# Designing a minibinder for an arginine-rich face of a helix-turn-helix protein

A protein surface crowded with arginines poses an awkward chemical problem. Each guanidinium group is charged and well hydrated, so a binder that covers it must replace the water it displaces, while the carbon stem beneath offers a surface for nonpolar packing. The site studied here, on a helix-turn-helix DNA binding protein from Marvinvirus, combined several arginines with a neighbouring nonpolar patch.

Target sequence: MGADQYPEFKKITEPVFADVEAIVMMARDRYYLPLKAVERRVAAHLMHRSGMCYQEIAEVMRVRKRSVERYLEHPVPPIYDIDENGQRVSVSIETLTNMSVEVDTIAV

Starting minibinder, 69 residues: SSLRKFIKENMSKEVMKKVYNIVMNAFSDAEMKEKVRAVLEEHGVDADAFFGQEDFSDENVLDTIDDLQ

Predicted complex (target, then binder):
Amino acid sequence: MGADQYPEFKKITEPVFADVEAIVMMARDRYYLPLKAVERRVAAHLMHRSGMCYQEIAEVMRVRKRSVERYLEHPVPPIYDIDENGQRVSVSIETLTNMSVEVDTIAV
Amino acid sequence: SSLRKFIKENMSKEVMKKVYNIVMNAFSDAEMKEKVRAVLEEHGVDADAFFGQEDFSDENVLDTIDDLQ
């Protein structure tokens, strides 16, 4: 069974554009936003990394728990944002995780 | 739901599985619709009717196929 259940999927070699601010807002502030598929998948991973269980994630995203299971079964795709100069900026899961840390950890 | 009725009446389990895998792995609506249309047309299913269901969404397709399996 394992990882070879769907072996024909291709390696993701090109970043997908995503609304990074919206992803972080949904994951950090835990309120529903109508995001596209890649954004929902990334947000679910962020929420799970922060310690949320599948049921809590499903409630925030207004999806079935099965949808959360689907999101978490697949790796986070590489994404990019657009900066203030109109340029592509590659965004790592590590960066997204840091952006999702609550403001109460920024006492300075 | 109109989407559930359409899927149940028009798609074999083989087609359901192919569509599920495409919808699950696509990162954009354009990619999803292009690939799903190709599969549906290959099997004689009306793709415009599929995408035109009023409750159509990628999550509803995935949920529906899971429920019917």

All structures and effects on binding described here came from computational prediction, and none from an experiment.

In the starting model, the binder's helix 5 presented Asp58, Glu59, Leu62, Asp63, Asp66 and Asp67 to a surface containing the target's Arg40, Arg64 and Arg70. The loop after the binder's helix 2, carrying Met24 and Phe27, lay by the target's Arg41 and the nonpolar patch. Each design made one edit to the working design, meaning the best so far, and was compared with it.

## Helix 5 and the nonpolar patch

With glutamine in place of the binder's Asp63, predicted affinity decreased sharply. The aspartate had packed against the target's Arg64 and formed salt bridges with Arg64 and Arg70, whereas the variant could not be placed on the target with confidence. Glutamine can hydrogen-bond but is neutral and longer, so the lost charge was a likely cause.

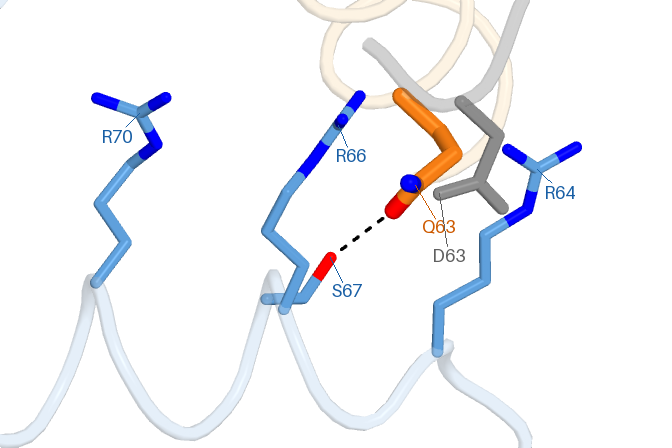
Glutamine in place of Asp63 near the target's Arg64, Arg66, Ser67 and Arg70, with the old side chain gray, the new one orange and target residues blue. The close-ups each come from a single predicted structure, whose polar contacts are dashed; the text goes by what most predictions agree on, which may be fewer bonds.

Leucine in place of the binder's Glu59 made the modelled interaction much weaker. The glutamate had bridged the target's Arg40 and Arg70, hydrogen-bonded to Ser67 and Tyr71, and rested against the Tyr71 side chain. No reliable complex emerged with leucine, whose hydrocarbon side chain could have supplied packing but none of the polar bonds.

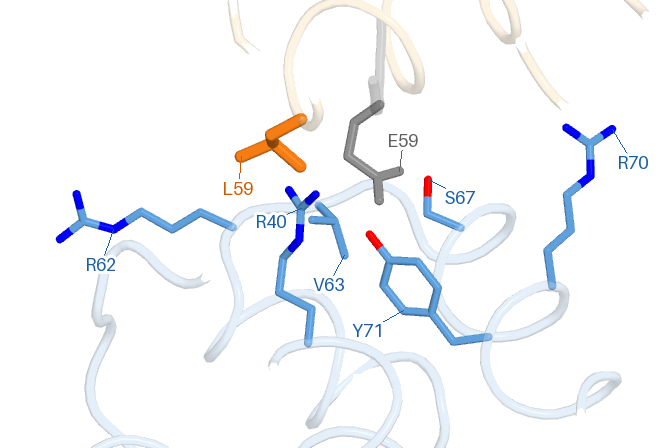
Leucine in place of Glu59, with the target's Arg40, Ser67, Arg70 and Tyr71.

Phenylalanine in place of the binder's Leu62 greatly reduced predicted binding. Leucine had lain against the target's Arg70, and the variant's position was too uncertain to show what replaced that contact. Aromatic rings often stack well on arginine, but a broad, rigid ring may not have fitted beside one already engaged by the binder's acids.

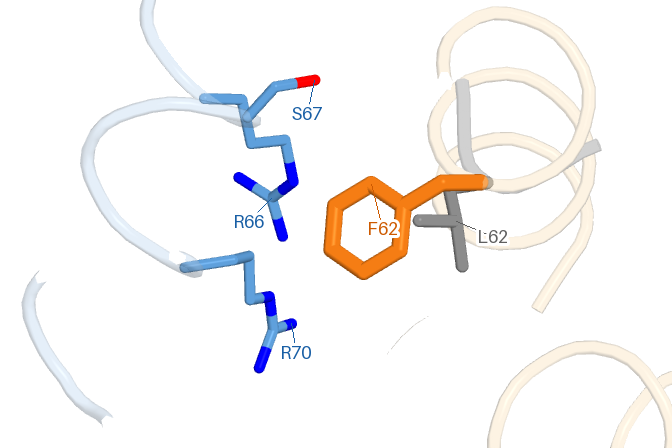
Phenylalanine in place of Leu62, with the target's Arg66, Ser67 and Arg70.

The design with asparagine in place of Phe27 was far inferior by the score. The binder's ring had nestled among the target's Ile12, Val16, Val38, Arg41 and Pro77, and without it the model found no dependable binding arrangement. A small polar amide was presumably a poor cover for this largely greasy surface.

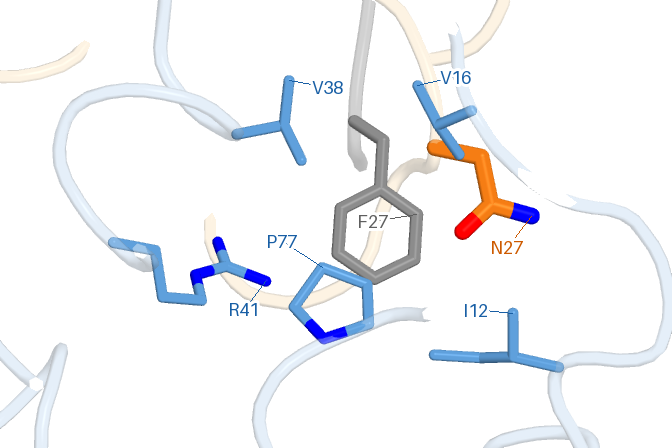
Asparagine in place of Phe27, overlaid on the earlier design's pose, with the target's Ile12, Val16, Val38, Arg41 and Pro77.

Predicted binding was much weaker with phenylalanine in place of the binder's Glu59. As with leucine, the placement became uncertain. A ring might in principle have stacked on the target's Tyr71, but it could not reproduce the glutamate's bonds to Arg40, Ser67, Arg70 and Tyr71. Nonpolar surface appeared to be no substitute for that network.

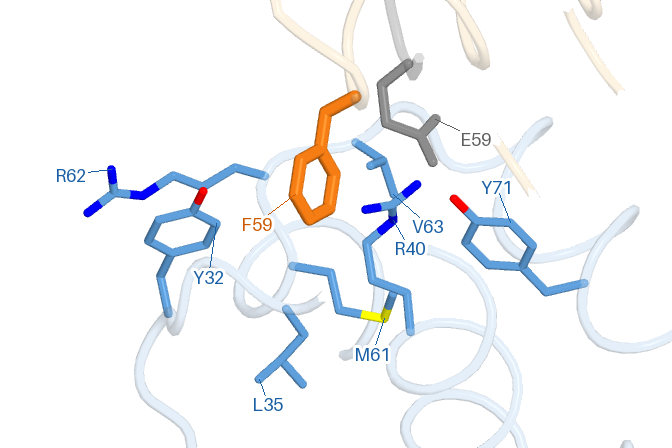
Phenylalanine in place of Glu59, with the target's Tyr32, Leu35, Arg40, Val63 and Tyr71.

Tryptophan in place of the binder's Asp63 caused a large decrease in predicted affinity. The model gave no trustworthy complex to set beside the aspartate's salt bridges with the target's Arg64 and Arg70. Tryptophan and glutamine differ greatly in size and polarity, so their similar outcomes pointed to what both lacked, a compact carboxylate.

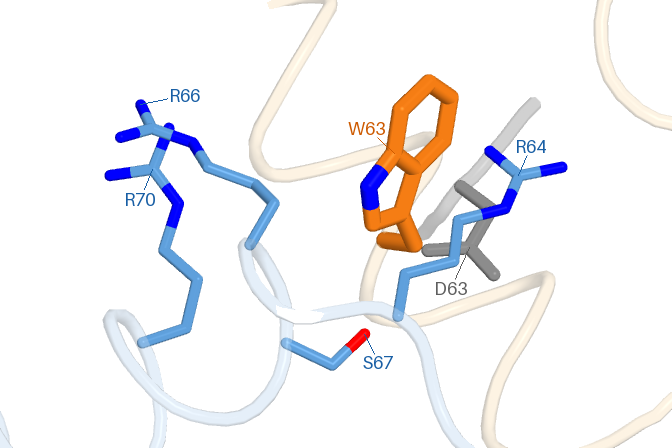
Tryptophan in place of Asp63, with the target's Arg64, Arg66, Ser67 and Arg70.

With methionine in place of the binder's Leu62, the modelled interaction got weaker. Methionine still packed against the target's Arg70, but the binder shifted: its Glu59 gained contact with the target's Val63, and its Met24 came away from Arg70. The loss was milder than with phenylalanine, perhaps because a flexible chain could approximate leucine's shape without quite matching it.

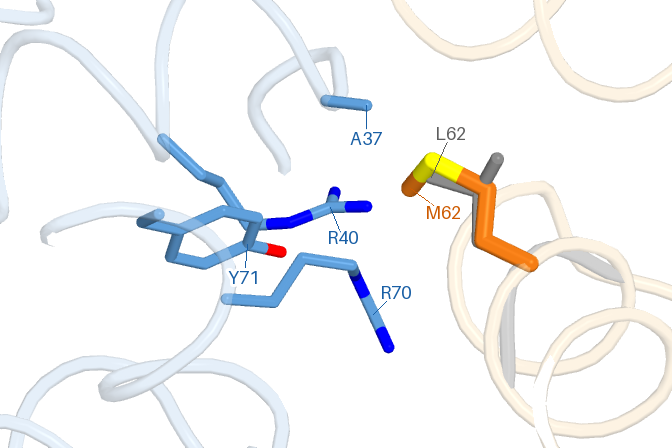
Methionine in place of Leu62, with the old binder overlaid on the new pose and the target's Ala37, Arg40, Arg70 and Tyr71.

## Helix 2 and the arginine-facing side of helix 5

Glycine in place of Tyr20, in the binder's helix 2, reduced predicted binding. The tyrosine had only grazed the target's Arg70, and glycine made no persistent contact. Elsewhere, the binder's Glu59 lost its salt bridge to Arg70 and picked up packing on the target's Val63. The effect was therefore probably indirect, since glycine both removes bulk and tends to loosen a helix.

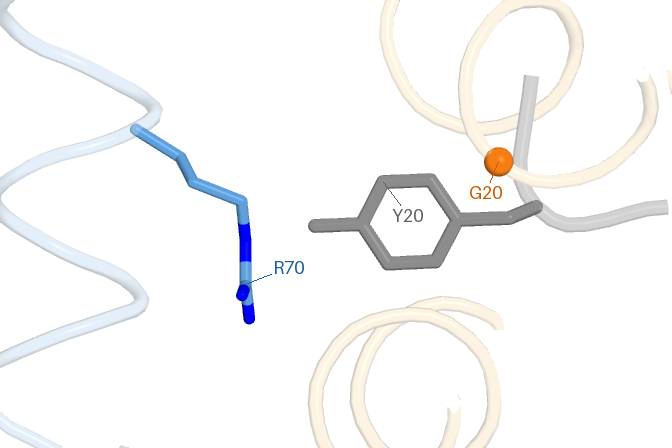
Glycine in place of Tyr20, with the target's Arg70.

Asparagine in place of the binder's Leu62 left predicted binding far weaker. Leucine's packing on the target's Arg70 gave way to a complex that could not be modelled reliably. Asparagine is branched much like leucine but is polar and less favorable in a helix, suggesting that a similar outline was not enough.

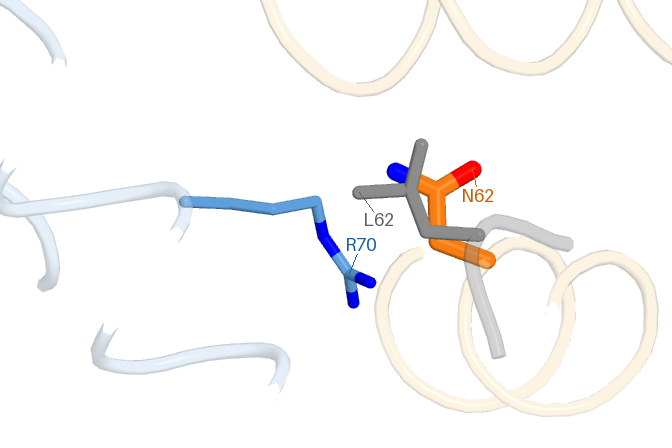
Asparagine in place of Leu62, with the target's Arg70.

Predicted affinity decreased steeply with glycine in place of the binder's Asp58. The aspartate had formed a salt bridge with the target's Arg40, and the variant had no well-defined position. Glycine removed the charge and also made the backbone more flexible, and this design could not separate those effects.

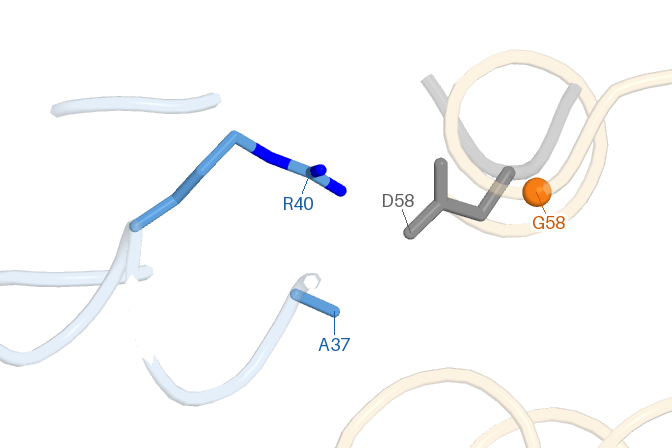
Glycine in place of Asp58, with the target's Ala37 and Arg40.

Alanine in place of the binder's Asp67 gave a design that was much inferior by the score. The aspartate had paired with the target's Arg64, and the model could no longer settle on a complex. Because alanine suits helices well, the missing charge was a more plausible explanation than a disturbed fold.

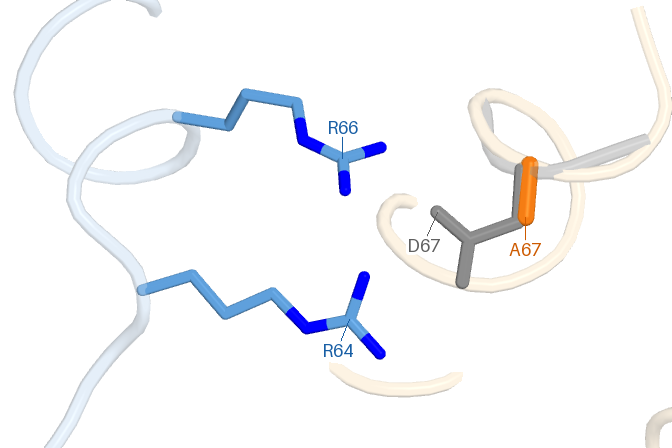
Alanine in place of Asp67, overlaid on the earlier design's pose, with the target's Arg64 and Arg66.

With phenylalanine in place of the binder's Asn21, predicted binding was weaker. Asparagine had touched the target's Tyr6, while the ring spread across Gly2, Ala3, Tyr6 and Phe9. The binder's Lys17, Lys18 and Ile22 also gained contacts, with the target's Met1, Tyr6 and Phe9 respectively. These additions did not explain the decline, but they showed that a broader interface need not rank higher.

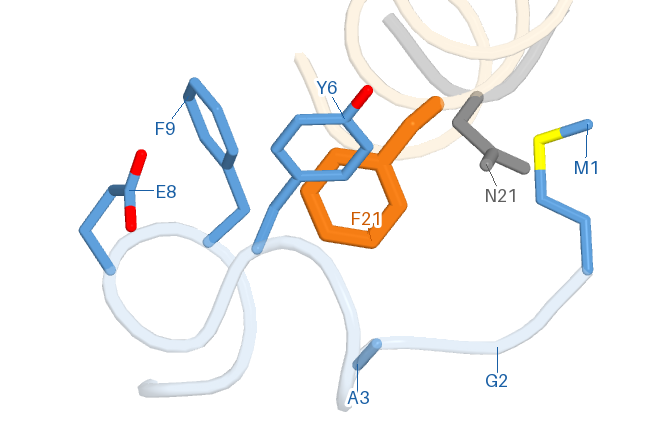
Phenylalanine in place of Asn21, with the target's Met1, Gly2, Ala3, Tyr6 and Phe9.

## The binder's loop and the adjoining face of helix 5

Methionine in place of the binder's Asn25 weakened the modelled interaction. Asparagine had only brushed the target's Phe9 and His74, and methionine packed against them more fully, but the surrounding contacts rearranged. Backbone hydrogen bonding to the target's Arg41 moved from the binder's Met24 to Val23 and Ala26. The binder's Phe27 reached the target's Pro78 while losing Ile12 and Val38. The local gain may have been outweighed by poorer seating on the nonpolar patch.

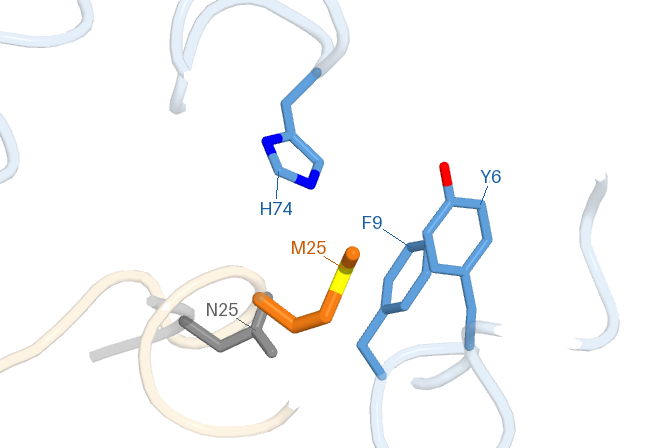
Methionine in place of Asn25, with the target's Tyr6, Phe9 and His74.

Asparagine in place of the binder's Met24 greatly improved predicted binding. Methionine had made a backbone hydrogen bond with the target's Arg41 and packed on Arg70 and His74. Asparagine gave up that packing, kept the bond to Arg41 and added a backbone hydrogen bond with His74, while the binder's Ala26 gained one with Arg41. A shorter polar residue may have let the loop settle where its backbone could pair with the target. This became the working design.

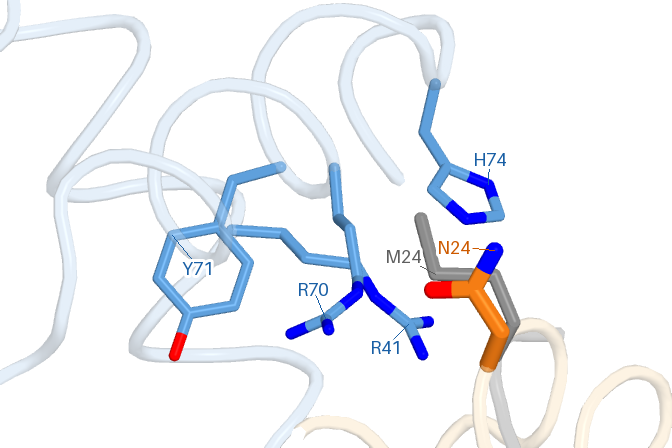
Asparagine in place of Met24, with the target's Arg41, Arg70, Tyr71 and His74.

On that Asn24 background, tryptophan in place of the binder's Leu62 sharply decreased predicted affinity. Leucine had packed on the target's Arg70 and shared a backbone hydrogen bond with it. Tryptophan instead lay against the target's Arg41, with the binder docked differently. Together with the earlier replacements, this suggested a space suited to leucine's particular size, shape and nonpolar character.

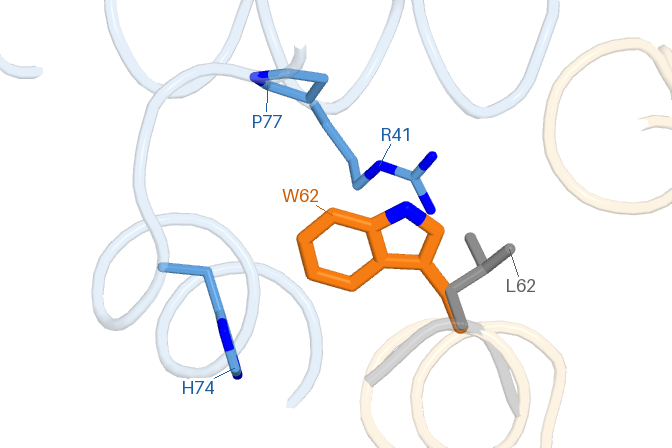
Tryptophan in place of Leu62, with the old binder overlaid on the new pose and the target's Arg41, His74 and Pro77.

Tryptophan in place of the binder's Ala26 made predicted binding stronger. Alanine had offered only a backbone hydrogen bond with the target's Arg41, whereas the indole packed against Ile12, Val38, Arg41, Pro77 and Pro78. The binder shifted, and its Phe27 left the target's Val16. The binder's Asn24 exchanged its backbone bonds with Arg41 and His74 for a different hydrogen bond to Arg41 and packing on Arg70, and Asn25 took up backbone bonding with Arg41. The large ring probably covered the nonpolar patch well enough to repay the lost contacts. The working design now carried both Asn24 and Trp26.

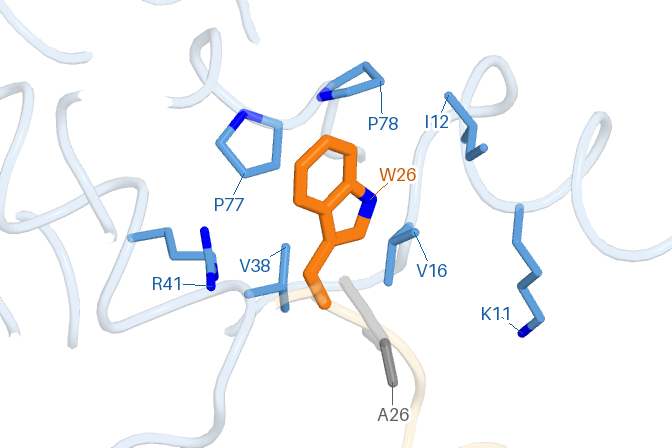
Tryptophan in place of Ala26, with the old binder overlaid on the new pose and the target's Ile12, Val38, Arg41, Pro77 and Pro78.

With glutamine in place of the binder's Glu59, the modelled interaction got much weaker. Glutamine retained the hydrogen bonds to the target's Ser67 and Tyr71 but lost the salt bridges to Arg40 and Arg70, along with packing on Tyr71. Since the two side chains are nearly the same shape, this was the clearest indication that the position needed negative charge, which leucine and phenylalanine had also lacked.

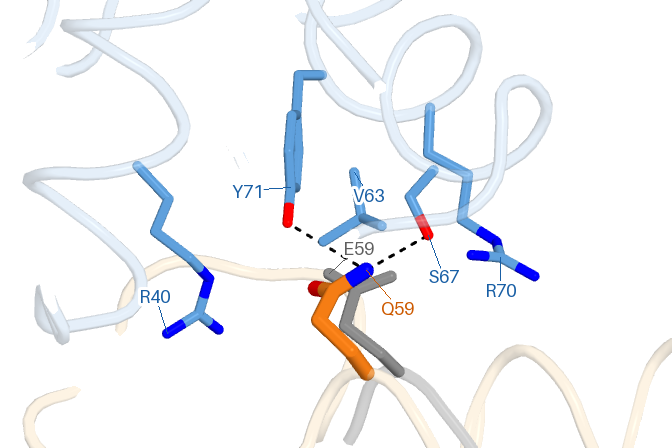
Glutamine in place of Glu59, with the target's Arg40, Ser67, Arg70 and Tyr71.

## What this target wants from a binder

The best design carried asparagine in place of Met24 and tryptophan in place of Ala26. It was far superior to the starting design by the score, and its interface was predicted with confidence.

Final sequence: SSLRKFIKENMSKEVMKKVYNIVNNWFSDAEMKEKVRAVLEEHGVDADAFFGQEDFSDENVLDTIDDLQ

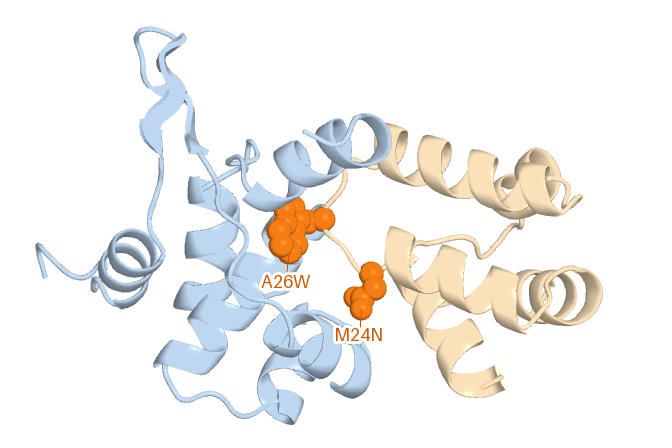
The whole final complex, with the target pale blue, the binder pale orange and the side chains that differ from the start as orange spheres.

The predictions favored an acidic face on the binder's helix 5: Asp58 against the target's Arg40, Glu59 between Arg40 and Arg70, Asp63 between Arg64 and Arg70, and Asp67 against Arg64. Every neutral replacement at these positions greatly reduced predicted binding. The binder's Asp66 also paired with the target's Arg66 and Arg70 in the final model, though it was never edited. Among these acids, leucine was preferred at position 62, where it packed on Arg70.

In the binder's loop, the predictions favored a small polar asparagine at position 24, hydrogen bonding to the target's Arg41, and a large aromatic at position 26 covering Ile12, Val38, Pro77 and Pro78. Phe27 mattered while it occupied that patch, but it was not among the final model's main contacts and was not retested after Trp26 arrived. At the edges, the binder's Tyr20 hydrogen-bonded to the target's Arg66, and its Lys35 rested against the target's Glu8.

The edits to avoid, according to the predictions, were neutralizing the tested acids, replacing Leu62 with aromatic, polar or more flexible side chains, stripping Tyr20 to glycine, and adding nonpolar bulk at binder positions 21 and 25. Added bulk was favored only where it met the target's nonpolar patch beside Arg41.